Designing a minibinder for a PAS domain S-box

How can a small helical protein cover a surface that is oily in one place and charged in the next? The site on this target, a PAS domain S-box from Nitrososphaerota, spreads aromatic and aliphatic side chains over strands, helices and loops, mixed with threonines, lysines and acidic residues. A binder has to shield the nonpolar groups from water without leaving buried polar groups short of partners.

The target sequence is: MSQTEARKTLKDAPIMWRRVNSIGIILDCNSTYAANLGYAKSEILGKSIFEHVPKESWEAMNDSLKTWFETGKVTNRKISFKKQNGSIFPGVLQATSLYDENNNLLGSNTVIFDLTQMNDGKIKEYEEFF

The starting binder, 74 residues long, is: GEEEIKKVSIEDLEILIIAAKILLRQFAGLARKAIRLGDEEDTRILRSFYNNLYPQMMTEMRVLKVKKAENGIN

Here is the predicted structure of the unmutated complex.
């Protein structure tokens, strides 16, 4: 199977994606999410998102989760993340409720941009496109 | 909304605007591909993003741009 077919969707996209329940337990994630945190996917699923946030930022993450639970969405939230090796990176997260065909809540659909990926080439590409 | 951005430092405003626009562009590309390929799971996820999140992200970026311009005048 070609890599092109494996990279046609969000599951293999170069952006971190996860789905969590109302208390922050990770129900699903893509390969980029796990790799950027330094874990295998099997080490991520079923874990709390708080295991990947430094303690100094737990209040901010809890506020984000509460905002999503109460309003259905969170935008432009800067939160620090902690990798398995202990290093920290700043991320910007966006989250919204995900529903199935029957309008049953499946959880919070979250994407995260790792700000350490901002470089002159990325900034210039952004400025020329928008 | 507005209360979520009150604690953003002025030095971070440009970074947040750029990060949000990069995320929106990546999502738009993924959404178009998912719809073209008939990927129902990813289409549902990405439509939830556009229906519920994209307008608020754009509104917040406009607020951030105004705050950046006001501080850049000073």
């Amino acid at each position: 199977m070609s890599q092109t077919e494996a990279r046609k969707t969000l599951k293999d996209a170069p952006i971190m994606w996860r789905r969590v329940n109302s208390i922050g337990i990770i129900l699903d994630c893509n390969s980029t999410y796990a790799a950027n945190l330094g874990y295998a996917k099997s080490e991520i699923l079923g874990k709390s998102i708080f295991e990947h946030v430094p303690k100094e930022s737990w209040e901010a993450m809890n506020d984000s989760l509460k905002t999503w639970f109460e309003t259905g969405k969170v935008t432009n939230r800067k939160i620090s993340f902690k990798k398995q090796n202990g290093s920290i990176f700043p991320g910007v997260l966006q989250a919204t409720s995900l529903y199935d065909e029957n309008n049953n809540l499946l959880g919070s659909n979250t994407v995260i941009f790792d700000l350490t990926q901002m470089n002159d080439g990325k900034i210039k590409e952004y400025e020329e496109f928008f | 909304g507005e209360e979520e951005i009150k604690k953003v430092s002025i030095e971070d405003l440009e970074i947040l605007i750029i990060a949000a626009k990069i995320l929106l562009r990546q999502f738009a590309g993924l959404a178009r591909k998912a719809i073209r390929l008939g990927d129902e799971e990813d289409t549902r996820i990405l439509r939830s993003f556009y229906n519920n999140l994209y307008p608020q992200m754009m509104t917040e970026m406009r607020v951030l741009k105004v705050k950046k311009a006001e501080n850049g005048i000073n």

The binder meets the target mainly through its second and third helices. Every mutation is in the binder, and each candidate is made from, and compared with, the best design so far. However plausible they seem, the structures and binding effects described here are computed predictions, with none measured.

1. What does glutamine in place of Asp39 do? Predicted affinity stays about level, and the starting design is kept. The aspartate, in a loop, rests against target Thr9, which the glutamine only grazes. Binder Asp42 also loses its hold on that threonine, yet these losses carry no evident cost.

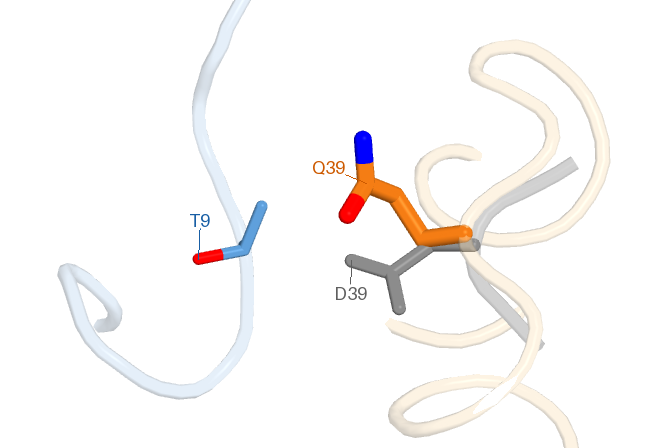
Glutamine in place of Asp39 beside target Thr9, with the old side chain gray, the new one orange and target residues blue. In every panel, a dashed line is a polar contact in that particular model; the description keeps to bonds found in a majority of the models.

2. What follows from alanine in place of Leu23, lysine in place of Arg25 and arginine in place of Glu60? Predicted affinity falls. Originally, Leu23 touches target Ile15, Gln94 and Phe113, Arg25 lies against target Phe129 and Phe130, and Glu60 hydrogen-bonds to target Thr75 and Asn76. The candidate cannot be placed reliably, so which change matters is unknown.

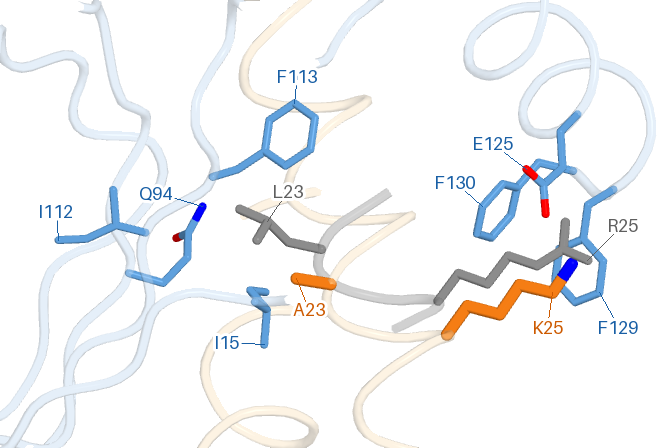
Alanine in place of Leu23 and lysine in place of Arg25, overlaid on the earlier pose near target Phe113, Phe129 and Phe130.

3. How about glutamate in place of Lys21 and valine in place of Arg44? This candidate is predicted to bind worse, and its position is uncertain. The lysine contacts target Phe130 and the arginine target Leu98. Both replacements shorten a side chain and remove positive charge, and either effect could contribute.

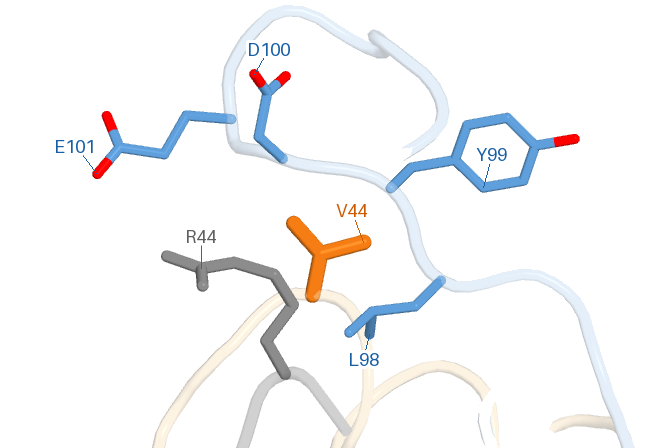
Valine in place of Arg44, overlaid on the earlier pose near target Leu98, Asp100 and Glu101.

4. What comes of valine in place of Ile15 and lysine in place of Leu30? The pair is computed to be unfavorable. The original residues make nonpolar contacts with target Leu115 and Ala13, respectively. Burying a charge at position 30 may be costly, though there is no dependable structure to confirm this or to clear the valine.

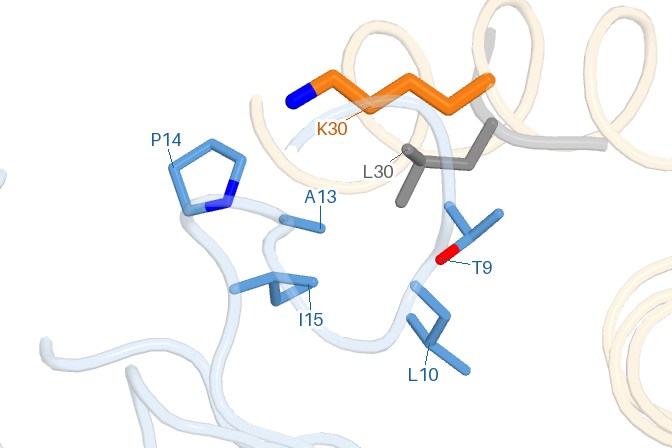
Lysine in place of Leu30, overlaid on the earlier pose near target Ala13, Pro14 and Ile15.

5. How does the binder fare with alanine in place of Phe27, arginine in place of Lys33 and methionine in place of Ile45? It is expected to be a weaker binder. Phe27 meets target Val111, Lys33 meets target Lys8, and Ile45 nestles among target Leu10, Trp17, Leu98 and Asn109. Disturbed nonpolar packing is a possible cause, but the new contacts are unresolved.

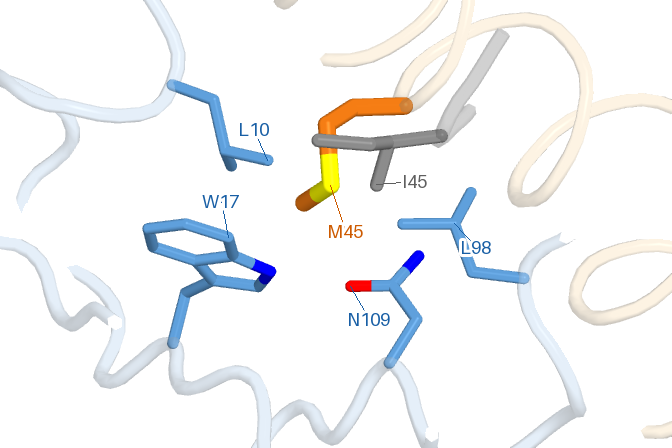
Methionine in place of Ile45 among target Leu10, Trp17, Leu98 and Asn109.

6. What about tyrosine in place of Arg44? Predicted affinity is lower, and no trustworthy arrangement emerges. Arginine leans on target Leu98, close to the target's acidic Asp100 and Glu101. Since both tyrosine and the earlier valine are uncharged, positive charge may be useful here.

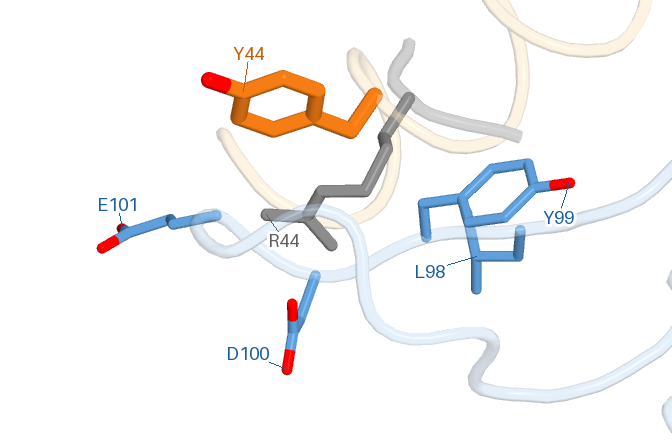
Tyrosine in place of Arg44 near target Leu98, Tyr99, Asp100 and Glu101.

7. What happens with arginine in place of Ile18 and glycine in place of Leu23? Predicted affinity rises, and both mutations are carried forward. Position 18 trades packing against target Met118 and Tyr126 for a hydrogen bond to that methionine's backbone and a salt bridge with target Asp120. Glycine gives up nearly all of leucine's contacts, while binder Arg25 gains a salt bridge with target Glu127. The new polar pairings may outweigh the lost packing, but neither mutation is tested alone.

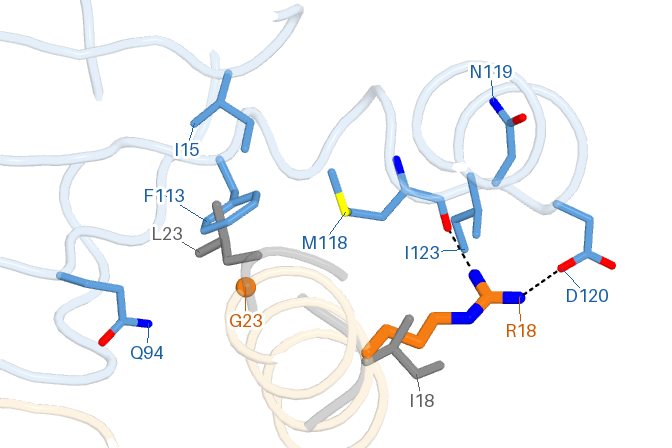
Arginine in place of Ile18 and glycine in place of Leu23, with target Phe113, Met118 and Asp120.

8. What is the effect of glutamine in place of Asp12, methionine in place of Ile22 and tryptophan in place of Gly23? Predicted affinity falls sharply. Glutamine cannot keep the aspartate's salt bridge with target Lys78, and Ile22 had fitted among target Phe113, Met118, Ile123 and Tyr126. Tryptophan might also crowd that phenylalanine, although the modelled complex is too uncertain to tell.

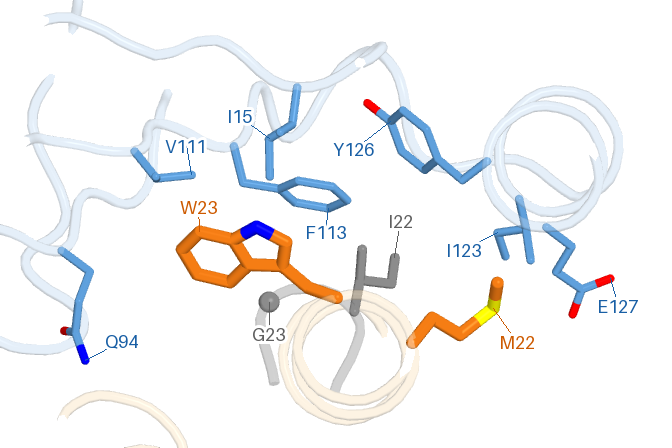
Methionine in place of Ile22 and tryptophan in place of Gly23, with target Phe113, Ile123 and Tyr126.

9. How do methionine in place of Leu37 and serine in place of Gly38 perform? The candidate is predicted to bind far worse, with no clear placement. Leu37 touches target Arg7, while Gly38 has no lasting partner, so the contacts hardly explain so large a drop. Glycine may permit a turn after the second helix that serine strains.

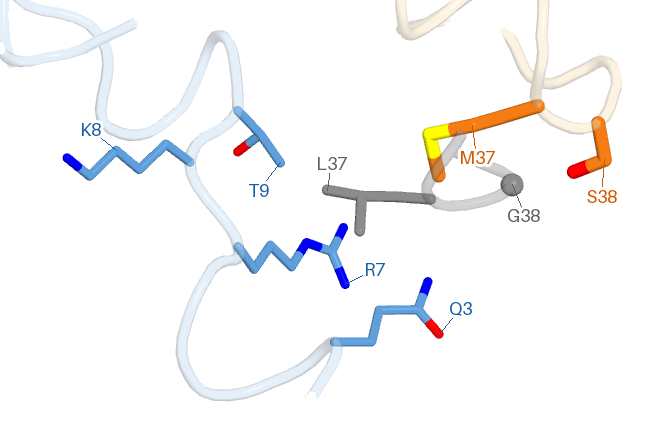
Methionine in place of Leu37 and serine in place of Gly38, overlaid on the earlier pose near target Arg7, Lys8 and Thr9.

10. What does methionine in place of Gln26 do? It is computed to be favorable and joins the best design so far. Glutamine lies against target Ile15, Tyr126 and Phe130. Methionine leaves the tyrosine, keeps the other two and reaches target Val111 and Phe113. A flexible nonpolar chain probably suits this oily patch better than an amide that needs hydrogen bonds.

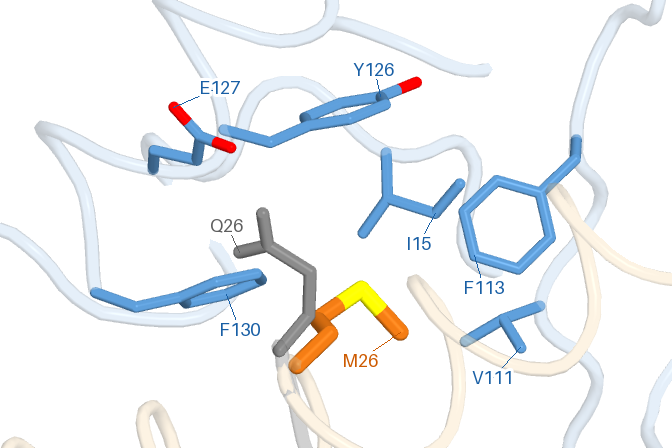
Methionine in place of Gln26 among target Ile15, Val111, Phe113 and Phe130.

11. What follows from asparagine in place of Arg25, isoleucine in place of Asp42 and tryptophan in place of Ser48? The result is expected to be a much weaker binder, and its orientation is unsettled. Asparagine lacks the charge that pairs with target Glu127, and isoleucine's side chain cannot hydrogen-bond to target Thr9 or the backbone of target Leu10. Tryptophan adds bulk where serine only skims the target around Ser97. Any of these could contribute.

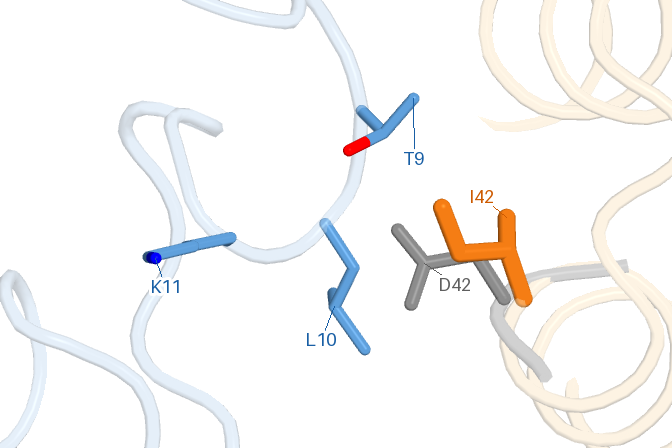
Isoleucine in place of Asp42, overlaid on the earlier pose near target Thr9, Leu10 and Lys11.

12. How about isoleucine in place of Leu46? Predicted affinity is lower. Both isomers merely brush target Leu10, so the contacts offer no explanation. Isoleucine's branch next to the backbone may fit the helix less well.

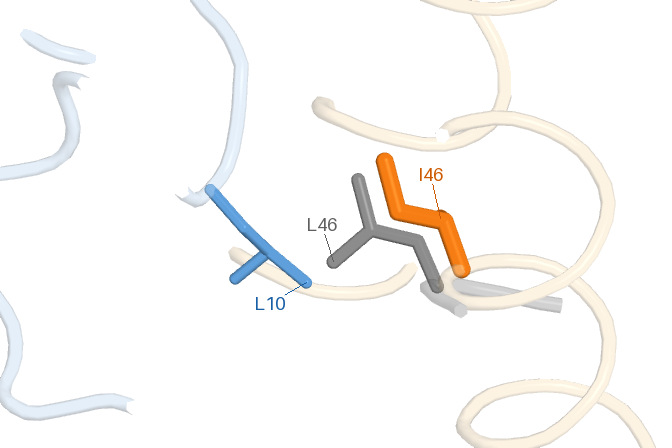
Isoleucine in place of Leu46 beside target Leu10.

13. What comes of isoleucine in place of Gly23, arginine in place of Leu37 and isoleucine in place of Val66? Predicted affinity rises greatly, and all three are kept. Ile23 settles against target Phe113, which glycine scarcely reached. Arg37 forms a salt bridge with target Asp12, where leucine only grazed target Thr9. Position 66 makes no lasting target contact either way, and binder Leu16 gains contacts with target Asn76 and Val92. Fuller packing and the charge pair are plausible causes, but their shares cannot be separated.

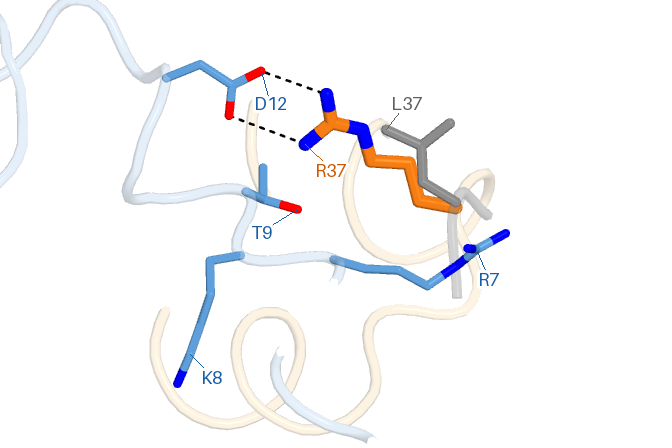
Arginine in place of Leu37 near target Arg7, Thr9 and Asp12.

14. What happens with methionine in place of Leu30? Predicted affinity is essentially unchanged, so leucine stays. Leucine touches target Ala13, Phe129 and Phe130, and methionine touches target Ile15 and Phe130. One set of nonpolar contacts apparently substitutes for the other.

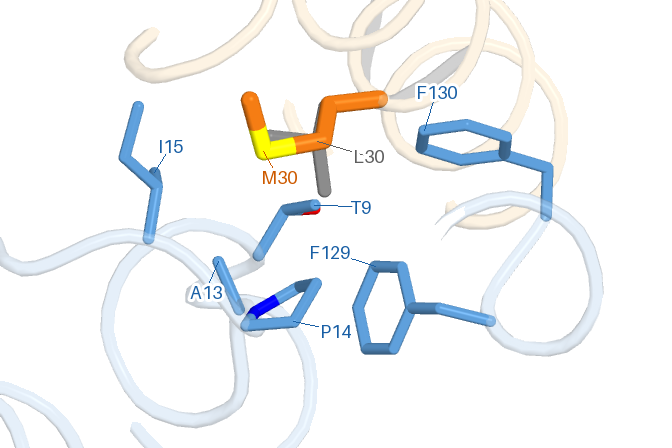
Methionine in place of Leu30 among target Ala13, Ile15, Phe129 and Phe130.

15. How do leucine in place of Lys33 and tyrosine in place of Gln56 perform? Together they are computed to be neutral, and neither is retained. Position 33 exchanges packing and a backbone hydrogen bond at target Phe129 for contact with target Thr9. Tyrosine keeps glutamine's contact with target Thr75 and adds target Asn76. Gains and losses may cancel.

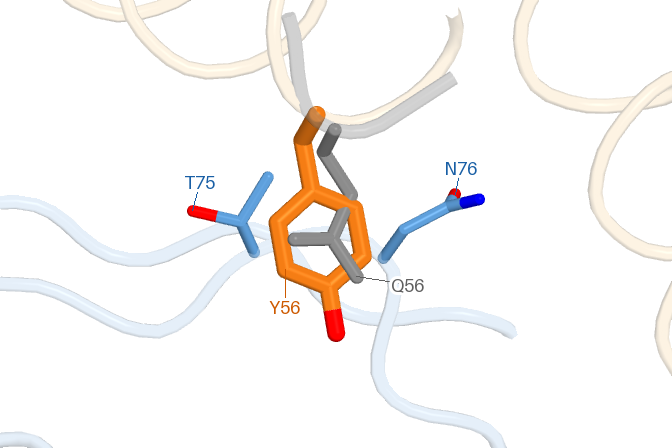
Tyrosine in place of Gln56 beside target Thr75 and Asn76.

16. What about tyrosine in place of Arg18, valine in place of Leu30 and leucine in place of Ile45? This candidate is predicted to bind much worse. Arg18 hydrogen-bonds to the backbone of target Met118, Leu30 spans target Ala13, Phe129 and Phe130, and Ile45 meets target Leu10 and Asn109. Altered reach and shape could spoil these fits, but no reliable structure shows how.

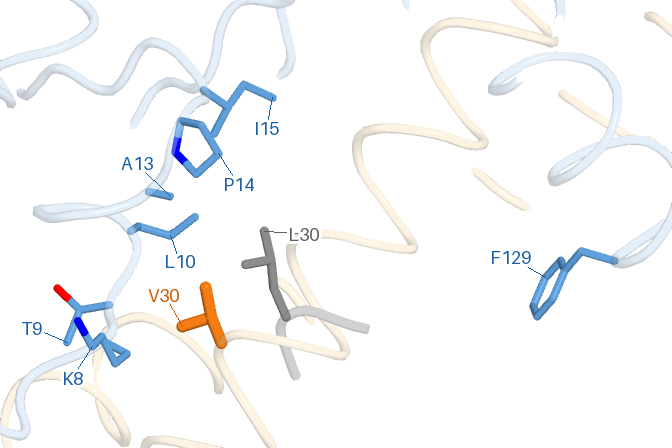
Valine in place of Leu30, overlaid on the earlier pose near target Ala13, Ile15 and Phe129.

17. What is the effect of tryptophan in place of Phe27, glutamine in place of Arg37 and tyrosine in place of Asn52? Predicted affinity falls. Tryptophan keeps target Gln94 but loses target Val111, glutamine forfeits the salt bridge with target Asp12, and tyrosine loosens the contact with target Lys73. Binder Leu16 also parts from target Asn76 and Val92. New contacts elsewhere seem not to compensate.

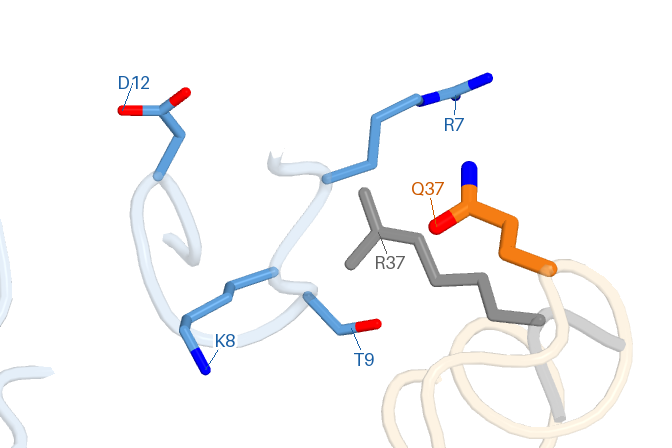
Glutamine in place of Arg37 near target Arg7, Thr9 and Asp12.

18. How does the binder fare with leucine in place of Phe27 and asparagine in place of Gln56? It is predicted to bind about as well, and the best design so far stands. Leucine loses the ring's contacts with target Gln94 and Val111, while asparagine still touches target Thr75. The aromatic ring appears dispensable, at least in this pairing.

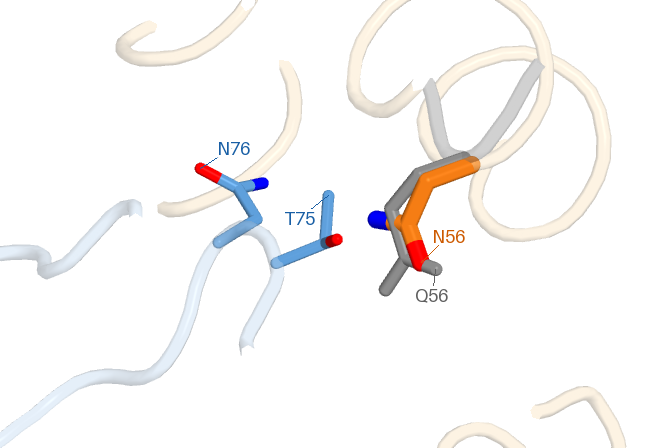
Asparagine in place of Gln56 beside target Thr75 and Asn76.

The best design overall is candidate 13, which has a confidently modelled interface and is predicted to bind far better than the start. It carries arginine in place of Ile18, isoleucine in place of Leu23, methionine in place of Gln26, arginine in place of Leu37 and isoleucine in place of Val66.

Its sequence is: GEEEIKKVSIEDLEILIRAAKIILRMFAGLARKAIRRGDEEDTRILRSFYNNLYPQMMTEMRVLKIKKAENGIN

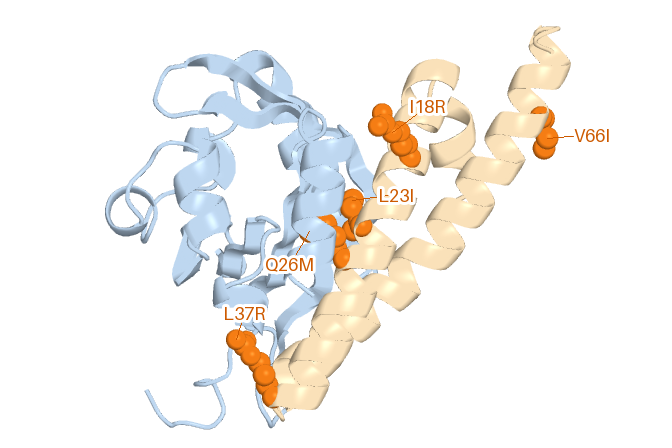
The final complex, with the target pale blue, the binder pale orange and side chains that differ from the start as orange spheres.

What, then, does this target want from a binder? The predictions favor a nonpolar face on the second helix. Binder Ala19, Ile22, Ile23 and Met26 gather around target Phe113, and leucine or methionine at position 30 covers target Phe130. Met26 has the clearest support, as the only predicted gain made by a single mutation. On the binder's third helix, Ile45 and Leu46 meet target Leu10, while Phe49 and Leu53 lie across the target's strands.

Around that core, the predictions favor matched polar groups: binder Arg18 at the backbone of target Met118, binder Arg25 and Arg37 opposite target Glu127 and Asp12, binder Asp12 opposite target Lys78, and binder Asp42 at the backbone of target Thr9 and Leu10. Binder positions 27, 33, 39 and 56 tolerate some change. Tyrosine at 44 and isoleucine at 46 each lower predicted affinity and are best avoided. Removing the salt bridges, putting a charge at 30, placing tryptophan at 23 or replacing Gly38 also looks risky, though that evidence comes only from combined mutations.